# Designing an antibody Fv against an ArsR family regulator

The target is an ArsR family transcriptional regulator from a Thermoproteota archaeon: MEEDKEAAEVFQALASEVRIRIVKSLKEGPKTWSELMFSLKVNPKILDESLKKLIKAGVVVKEKNKYRLTDLGDYILQIITPIAELAITVINSFLYGLTSTKKKEQSK

The starting heavy and light variable domains, each numbered sequentially: VH: DVQLQQSGAELVRPGASVKLSCKASGYTSTSYIIHWVKQTPVHGLEWIGAIDIEDGVTAYSQKFKGKATKTADKSSSTAYMELRSLTSEDSAVYYCTIQDKSSTYFDYWGQGTLVTVSS VL: DIVMTQSPKSMSMSVGERVTLSCKASENIQNFLSWYQQKPEQSPKLLIYGASTRNTGVPDRFTGSGSATDFTLTLSSVQAEDLADYYCGQDLMAPYTFGAGTKLELK

The predicted pose of the binder on its target:
């Protein structure tokens, strides 16, 4: 049960386009706060809140004046991208099936 | 009590360079960003770029890359902006303003520096 | 670049009248909109940030509202000292951009 709560916190920390963009940016290497703000074009408040959530979840760590991915953060990013692409592929196949069914009905 | 003091007016010739300064006082941390804004009657307010006083990281509007260079002296809380290869298009009032990393607003503007480029 | 469009370009008012200024963004900027007041020979002063939050010392007659792309600044009762140029600006992302301004004049 403790493991389930910790996993939920990690997934919740990544349930944001901005936070995913931060993690992807940090895949390239450690960055300062201003490097992240200017490159991602995010408001300071949004960036600060996002980094706090990522640090709390153990995805990001701050060392001196730079942020970097933890081993967990790096591992999760490598896994999430193919899973998201697979899910989109499945959804699109389902929608194509619905479109094809409606097309057959109309031709009757 | 936060104040931004900018350098005095400049009258310069085309082709010259000018270095403007913006000194922040009354701020207790270096956790802020100095932004530069150009104002002309024709184009209104235009963001030039910014510099983080803490780490010296800069950003530039695409329009001002190559025209403007920003530096900072953290110990004196002073940001500098050098404008080079001046033309009449560079005649403007130049403002600095602060963005606090811990809040979403910046409510302090310098008094502005008038730059006049004339032959 | 996010284009900020202000209207009207100018308006003439009597003291005590209600004024509404418009600012539109070319894309969704959430609530990351600021309003500035600029008097002749002065620097801009921040009036409103976060679309609706008054800066310290700004009178209650100034009210900001709106979100996403459509924003308004309302003066409930214009005073003589409110005569100025008013600018909106987005602070969601660089390059930070500003409207062309609205001039408020006395009749």

All structures and binding outcomes here are predictions from computer models, not measurements.

## The heavy-chain loops and light CDR3

Problem. Heavy Asp55 hydrogen-bonds to target Thr32, heavy Lys101 rests against target Trp33, and light Met93 against target Lys41. Is heavy p.Asp55Gln + heavy p.Lys101Thr + light p.Met93Glu predicted to make the association less stable?

Solution. Yes, less stable, so the starting design remains the current lead. No reliable pose emerges. Shortening heavy Lys101 may cost contact with the tryptophan ring, but any of these mutations could be responsible.

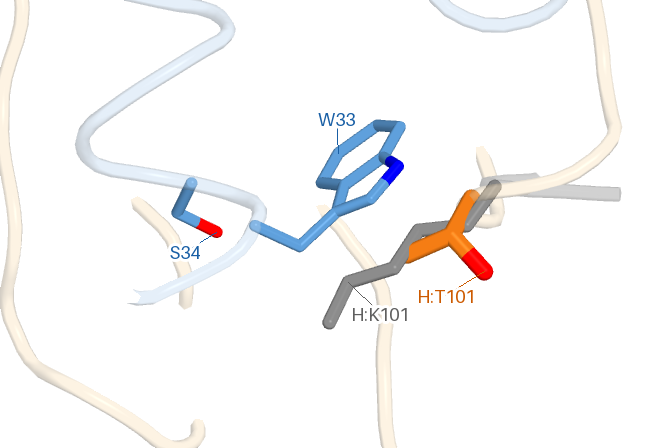
Heavy p.Lys101Thr beside target Trp33 and Ser34, with the old side chain gray, the new one orange and target residues blue. Dashes in these pictures mark polar contacts in a single prediction; the text counts only contacts that most of the models share.

Problem. Heavy Ile33 lies against target Trp33, Met37 and Phe38, while heavy Ser103 grazes target Pro44. Is heavy p.Ile33Val + heavy p.Ser103Asp a stronger binder?

Solution. No, it is predicted to bind about as well, and is not kept. Its placement is too uncertain for contacts to explain the tie.

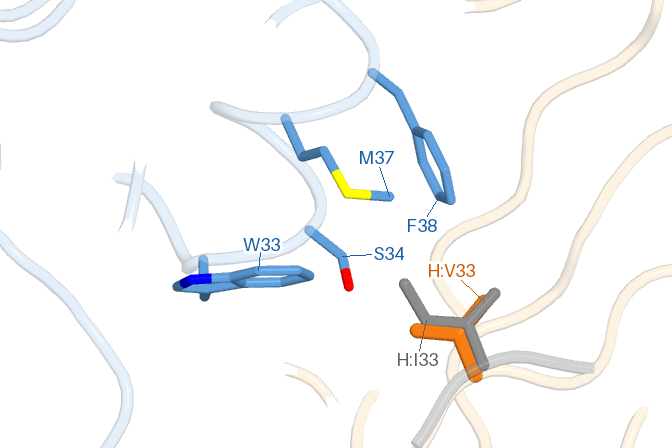
Heavy p.Ile33Val with target Trp33, Ser34, Met37 and Phe38.

Problem. Heavy Asp55 bonds to target Thr32, light Phe32 covers target Asn43 and Ile46, and light Asp91 makes a backbone hydrogen bond to that asparagine. Does heavy p.Asp55Ser + light p.Phe32Leu + light p.Asp91Glu raise, lower or preserve predicted binding?

Solution. It lowers it, and the lead stands. The pose is unresolved, though losing a flat ring or a hydrogen-bonding carboxylate could plausibly hurt.

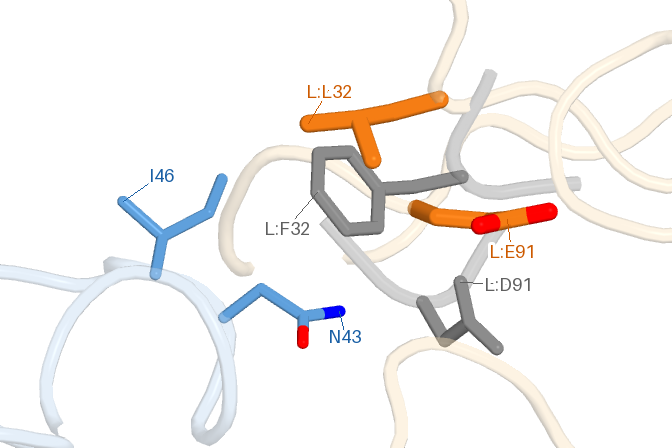
Light p.Phe32Leu + light p.Asp91Glu with target Asn43 and Ile46.

Problem. Heavy Ile33 meets target Trp33, Met37 and Phe38; light Leu92 bonds backbone to backbone with target Asn43; light Met93 meets target Lys41. Is heavy p.Ile33Leu + light p.Leu92Tyr + light p.Met93Gln a poorer binder than the current lead?

Solution. No, it is predicted to bind better and becomes the lead. Heavy Leu33 retains target Met37 and Phe38, while light Gln93 only brushes target Lys41. Light Tyr92 keeps a backbone bond and reaches target Ile46, and light Phe32 gains target Lys45. The added light-chain packing may explain the gain.

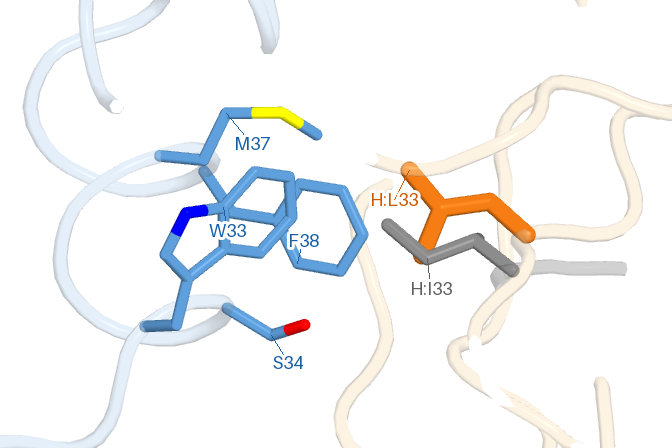
Heavy p.Ile33Leu with target Trp33, Ser34, Met37 and Phe38.

## Around target Phe38 and Pro44

Problem. Heavy Ala50 sits against target Phe38, which heavy Thr58 skims. Does heavy p.Ala50Leu + heavy p.Thr58Tyr destabilize the complex?

Solution. Yes, the modelled association is less stable, and the variant is dropped. There is no dependable pose, but larger side chains may crowd the phenylalanine.

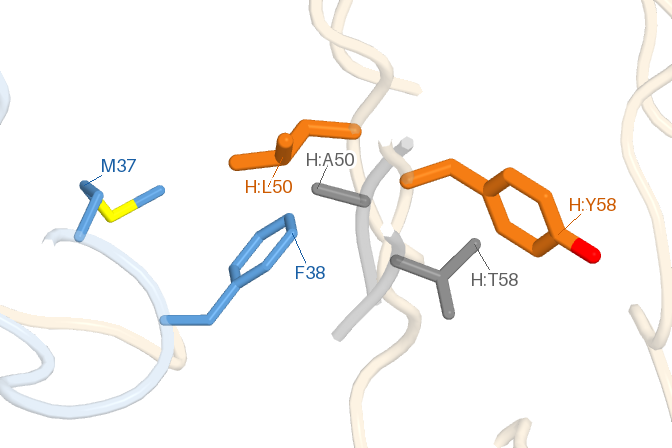
Heavy p.Ala50Leu + heavy p.Thr58Tyr with target Met37 and Phe38.

Problem. Heavy Ala59 contacts target Phe38; light Tyr92 bonds to target Asn43 and leans on target Ile46. Does heavy p.Ala59Gly + light p.Tyr92Met bind more strongly?

Solution. No, predicted binding is about the same, so the lead stays. Light Met92 keeps the backbone bond but loses target Ile46. Heavy Gly59 and Leu33 lose packing against target Phe38, as does light Phe32 against target Lys45. These losses leave the tie unexplained.

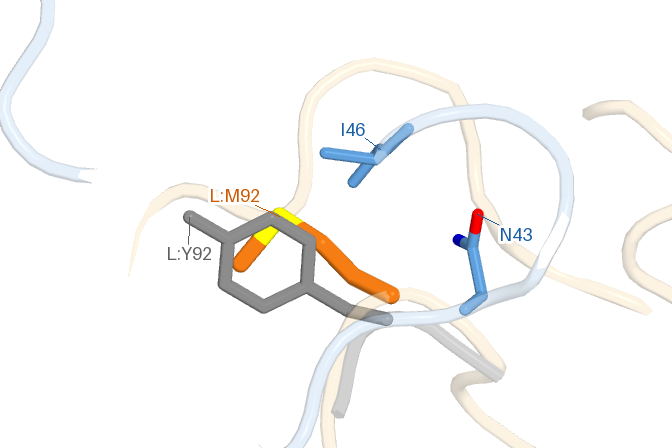
Light p.Tyr92Met with target Asn43 and Ile46.

Problem. Heavy Ser103 grazes target Pro44, and light Phe32 spans target Asn43, Lys45 and Ile46. Does heavy p.Ser103Phe + light p.Phe32Tyr raise, lower or preserve binding?

Solution. It raises predicted binding, and both mutations carry forward. Each new residue touches the same partners as before. Tyrosine's hydroxyl may suit this partly polar patch, but the contacts do not settle the cause.

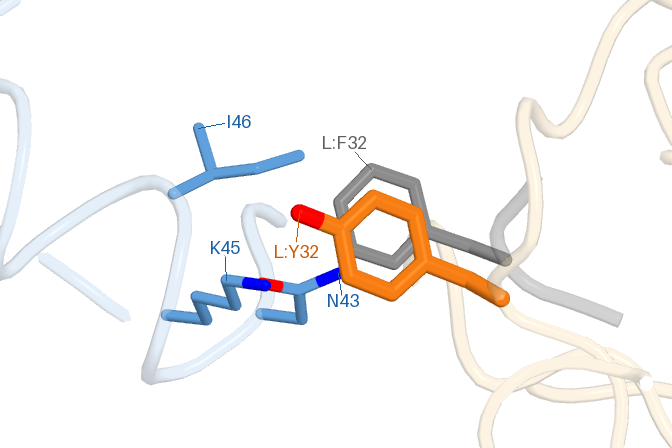
Light p.Phe32Tyr with target Asn43, Lys45 and Ile46.

Problem. Heavy Thr58 skims target Phe38, and heavy Gln99 rests on target Pro44. Does heavy p.Thr58Tyr + heavy p.Gln99Ile make the association less stable?

Solution. Yes, it is predicted to be far less stable, and neither is kept. The pose is uncertain. Heavy Tyr58 again accompanies a loss, and branched isoleucine may fit poorly where flexible, polar glutamine sits.

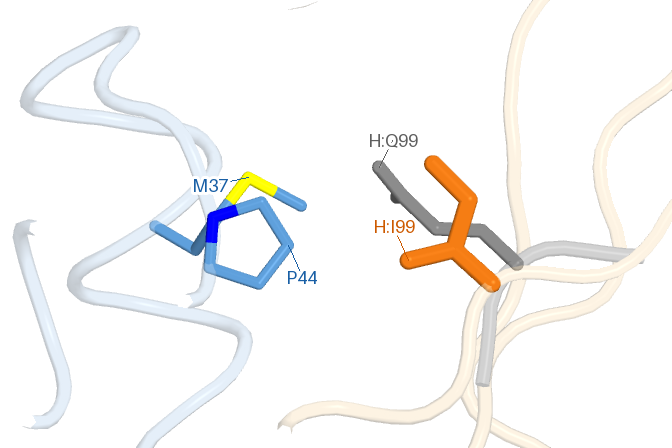
Heavy p.Gln99Ile with target Met37 and Pro44.

## Light CDR3 and target Lys41

Problem. In this lead, heavy Leu33 touches target Trp33, Met37 and Phe38, and heavy Val57 touches target Ser34, Glu35 and Phe38. Light Ala94 sits against target Lys41, their backbones hydrogen-bonded. Is heavy p.Leu33Gly + heavy p.Val57Ile + light p.Ala94Gly a stronger binder?

Solution. No, it is predicted to be much weaker and is discarded. No trustworthy pose results; the glycines probably remove packing and loosen the loops.

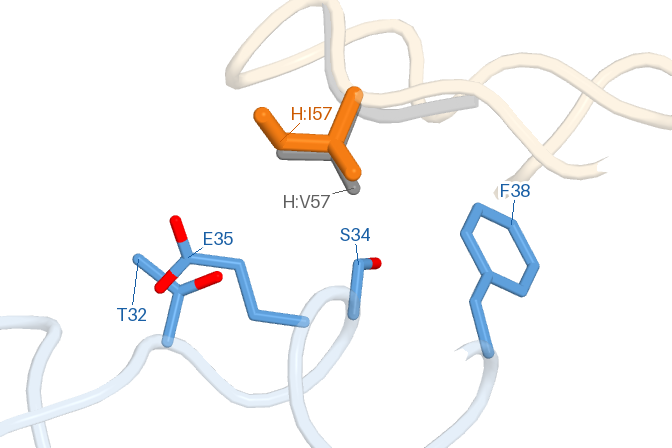
Heavy p.Val57Ile, laid onto the earlier design's pose, with target Thr32, Ser34, Glu35 and Phe38.

Problem. Heavy Asp100 brushes target Pro44, and light Ala94 holds target Lys41. Is heavy p.Asp100Val + light p.Ala94Asp a poorer binder than the current lead?

Solution. No, it is computed to be equivalent, and the lead is unchanged. Heavy Val100 has no consistent contact. Light Asp94 preserves the packing and backbone bond, with no evident benefit from its charge beside the lysine.

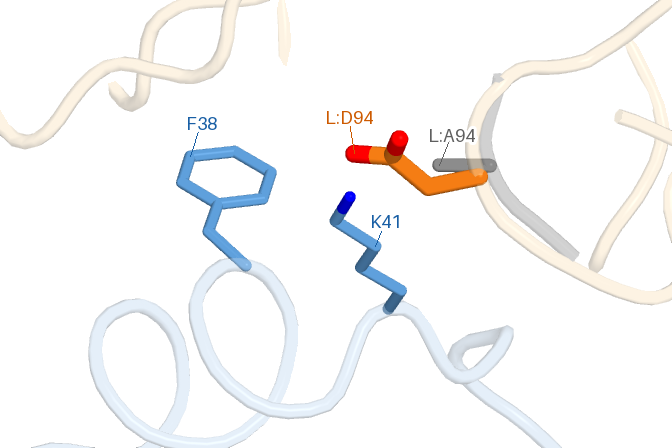
Light p.Ala94Asp with target Phe38 and Lys41.

Problem. Heavy Ile51 has no lasting target contact, while light Ala94 engages target Lys41. Does heavy p.Ile51Met + light p.Ala94Met raise, lower or preserve binding?

Solution. It raises predicted binding and becomes the lead. Heavy Met51 just reaches target Phe38. Light Met94 keeps alanine's interactions and adds target Met37 and Phe38. Its long, flexible nonpolar side chain suits that patch, though the two mutations' contributions cannot be separated.

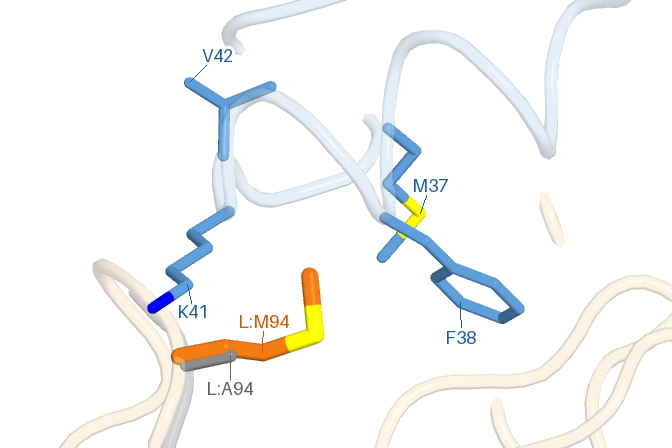
Light p.Ala94Met with target Met37, Phe38, Lys41 and Val42.

## The CDR1 loops and the target helices

Problem. Heavy Leu33 contacts target Met37 and Phe38, heavy Phe103 grazes target Pro44, and light Asp91 has a backbone bond to target Asn43. Does heavy p.Leu33Val + heavy p.Phe103Pro + light p.Asp91Ser destabilize the complex?

Solution. Yes, predicted stability falls sharply, and the lead stands. Heavy Val33 loses target Met37, while the other two positions keep their contacts. Since valine is tolerated in an earlier variant, loop strain from proline or loss of the aspartate may matter too.

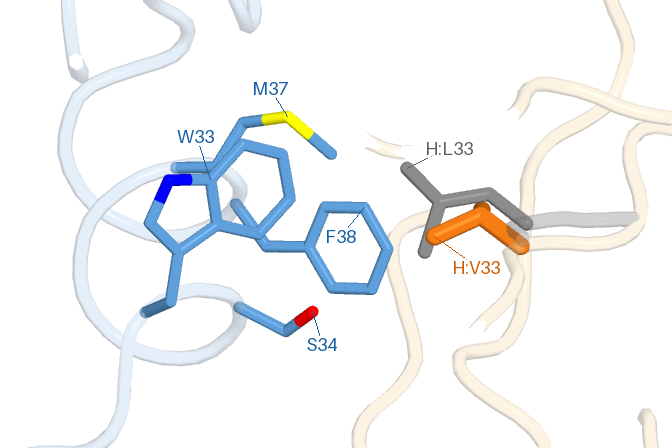
Heavy p.Leu33Val with target Trp33, Ser34, Met37 and Phe38.

Problem. Heavy Thr58 skims target Phe38, and light Tyr32 spans target Asn43, Lys45 and Ile46. Is heavy p.Thr58Leu + light p.Tyr32Leu a stronger binder?

Solution. No, it is modelled as far weaker and is dropped. Heavy Leu58 still skims its partner, but light Leu32 retains only target Asn43. Light Asp91 and Met94 lose their backbone bonds, and heavy Gln99 loses target Pro44. The ring may help seat the neighboring loops, consistent with the earlier leucine result.

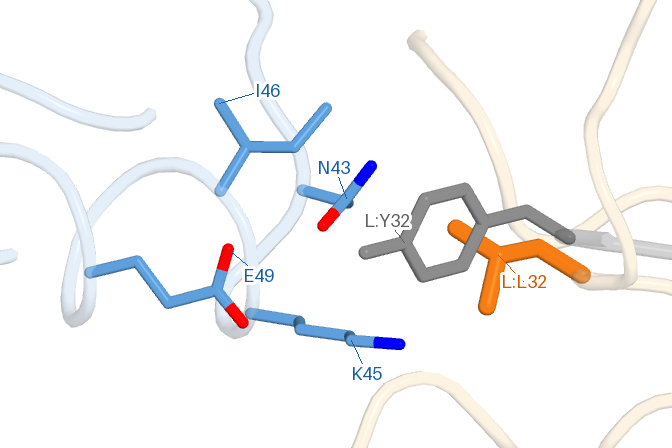
Light p.Tyr32Leu with target Asn43, Lys45, Ile46 and Glu49.

Problem. Heavy Leu33 meets target Met37 and Phe38, while heavy Thr58 and Phe103 graze target Phe38 and Pro44, respectively. Is heavy p.Leu33Glu + heavy p.Thr58Val + heavy p.Phe103Ile a poorer binder than the current lead?

Solution. Yes, it is predicted to be poorer and is not kept. The glancing contacts persist, and heavy Glu33 keeps the packing while adding a hydrogen bond to target Ser34. Burying a charge beside nonpolar residues may cost more than that bond returns.

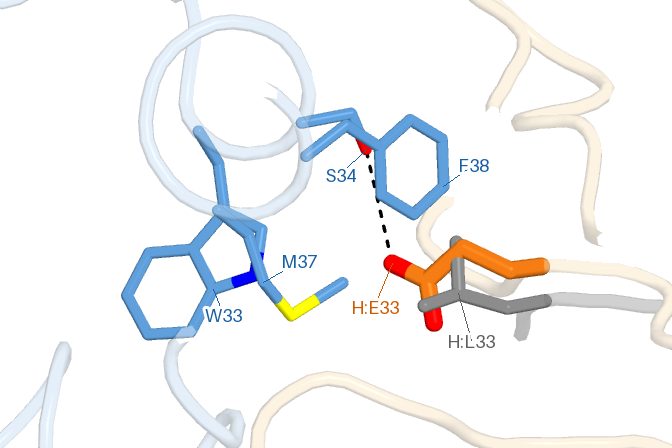
Heavy p.Leu33Glu with target Trp33, Ser34, Met37 and Phe38.

## Heavy CDR2, heavy CDR3 and their neighbors

Problem. Heavy Ala50 abuts target Phe38, heavy Asp52 touches and hydrogen-bonds to target Ser34, and heavy Gln99 rests on target Pro44. Does heavy p.Ala50Leu + heavy p.Asp52His + heavy p.Gln99Ile make the association less stable?

Solution. Yes, computed stability is far lower, so the lead stays. Without a reliable pose, crowding and a broken hydrogen bond remain guesses. Heavy Leu50 and Ile99 each appear in an earlier loss.

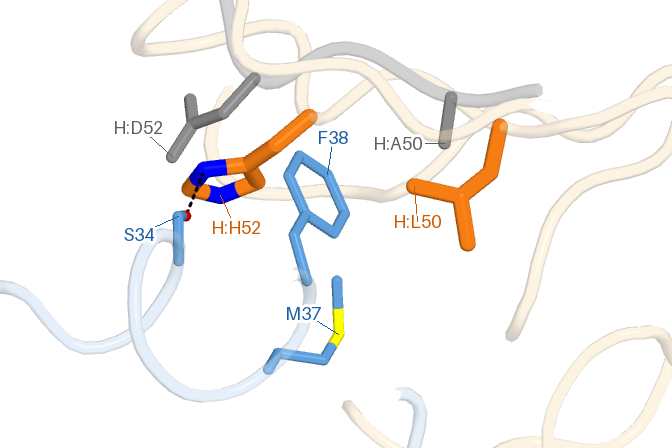
Heavy p.Asp52His + heavy p.Ala50Leu with target Ser34, Met37 and Phe38.

Problem. Heavy Leu33 contacts target Met37 and Phe38, and heavy Thr104 contacts target Asn43. Does heavy p.Leu33Phe + heavy p.Thr104Ser bind more strongly?

Solution. No, it is expected to bind much more weakly and is discarded. Heavy Ser104 keeps its partner and heavy Phe33 adds target Trp33 and Pro44, but heavy Asp55 loses its bond to target Thr32. The bulky ring may shift the target away from that aspartate.

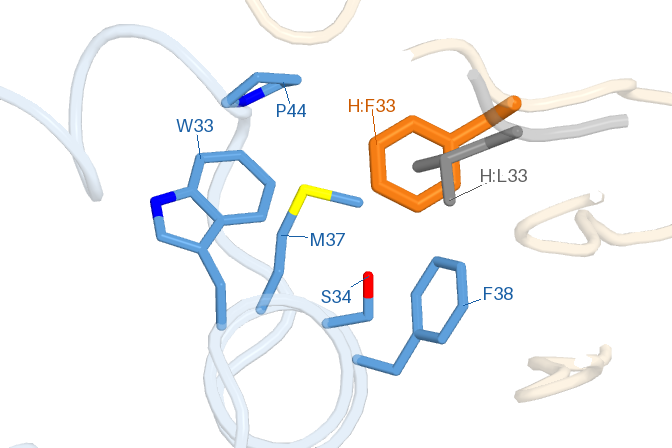
Heavy p.Leu33Phe with target Trp33, Ser34, Met37, Phe38 and Pro44.

Problem. Heavy Asp55 bonds to target Thr32, and light Tyr96 lightly touches target Met37, Val42, Asn43 and Pro44. Does heavy p.Asp55Asn + light p.Tyr96Glu raise, lower or preserve binding?

Solution. It lowers predicted binding and is not kept. Heavy Asn55 bonds to target Ser34 instead, and light Glu96 makes no consistent contact. Heavy Val57 loses target Ser34, and heavy Gln99 loses target Pro44. Either the redirected bond or the missing ring could unsettle this packing.

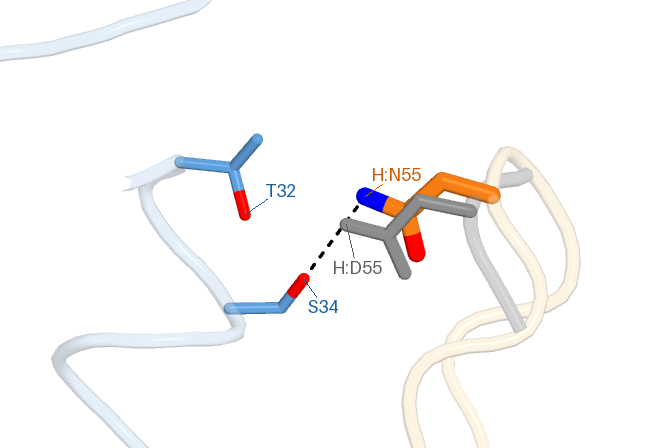
Heavy p.Asp55Asn with target Thr32 and Ser34.

Problem. Heavy Thr104 meets target Asn43, and light Tyr32 covers target Asn43, Lys45 and Ile46. Is heavy p.Thr104Arg + light p.Tyr32Trp a poorer binder than the current lead?

Solution. Yes, it is predicted to be far poorer, and the lead stands. Light Trp32 keeps the same partners, but heavy Arg104 finds no steady one, and light Tyr92 and Met94 lose their backbone bonds. The added bulk may push light CDR3 out of alignment.

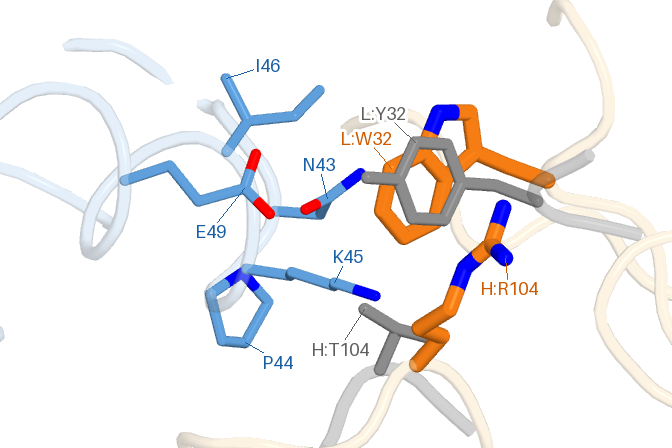
Light p.Tyr32Trp + heavy p.Thr104Arg with target Asn43, Pro44, Lys45, Ile46 and Glu49.

## The whole interface

The best design carries heavy p.Ile33Leu + p.Ile51Met + p.Ser103Phe and light p.Phe32Tyr + p.Leu92Tyr + p.Met93Gln + p.Ala94Met. Its interface is confidently modelled, and it is predicted to bind far better than the start.

Its sequences: VH: DVQLQQSGAELVRPGASVKLSCKASGYTSTSYLIHWVKQTPVHGLEWIGAMDIEDGVTAYSQKFKGKATKTADKSSSTAYMELRSLTSEDSAVYYCTIQDKSFTYFDYWGQGTLVTVSS VL: DIVMTQSPKSMSMSVGERVTLSCKASENIQNYLSWYQQKPEQSPKLLIYGASTRNTGVPDRFTGSGSATDFTLTLSSVQAEDLADYYCGQDYQMPYTFGAGTKLELK

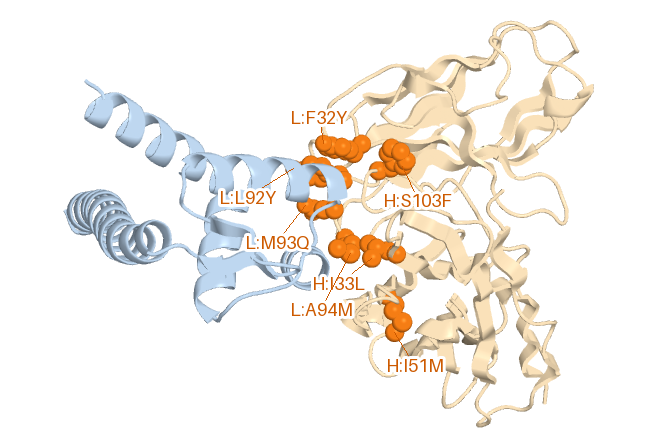
The whole final complex, target pale blue and binder pale orange, with side chains that differ from the start as orange spheres.

Because every variant combines mutations, preferences at single positions are inferences. The predictions favor surrounding target Met37 and Phe38 with moderately sized nonpolar side chains, heavy Leu33 and Val57 and light Met94, with small residues at heavy 50 and 59. They favor light Tyr32 over target Asn43, Lys45 and Ile46, beside light Tyr92, where methionine also appears tolerable.

They also favor preserving the hydrogen bonds from heavy Asp52 and Asp55 to target Ser34 and Thr32, the light CDR3 backbone bonds to target Lys41 and Asn43, and heavy Gln99 against target Pro44. They argue against glycine, charge or a ring at heavy 33, extra bulk at heavy 50, 58 or 104, and leucine or tryptophan at light 32.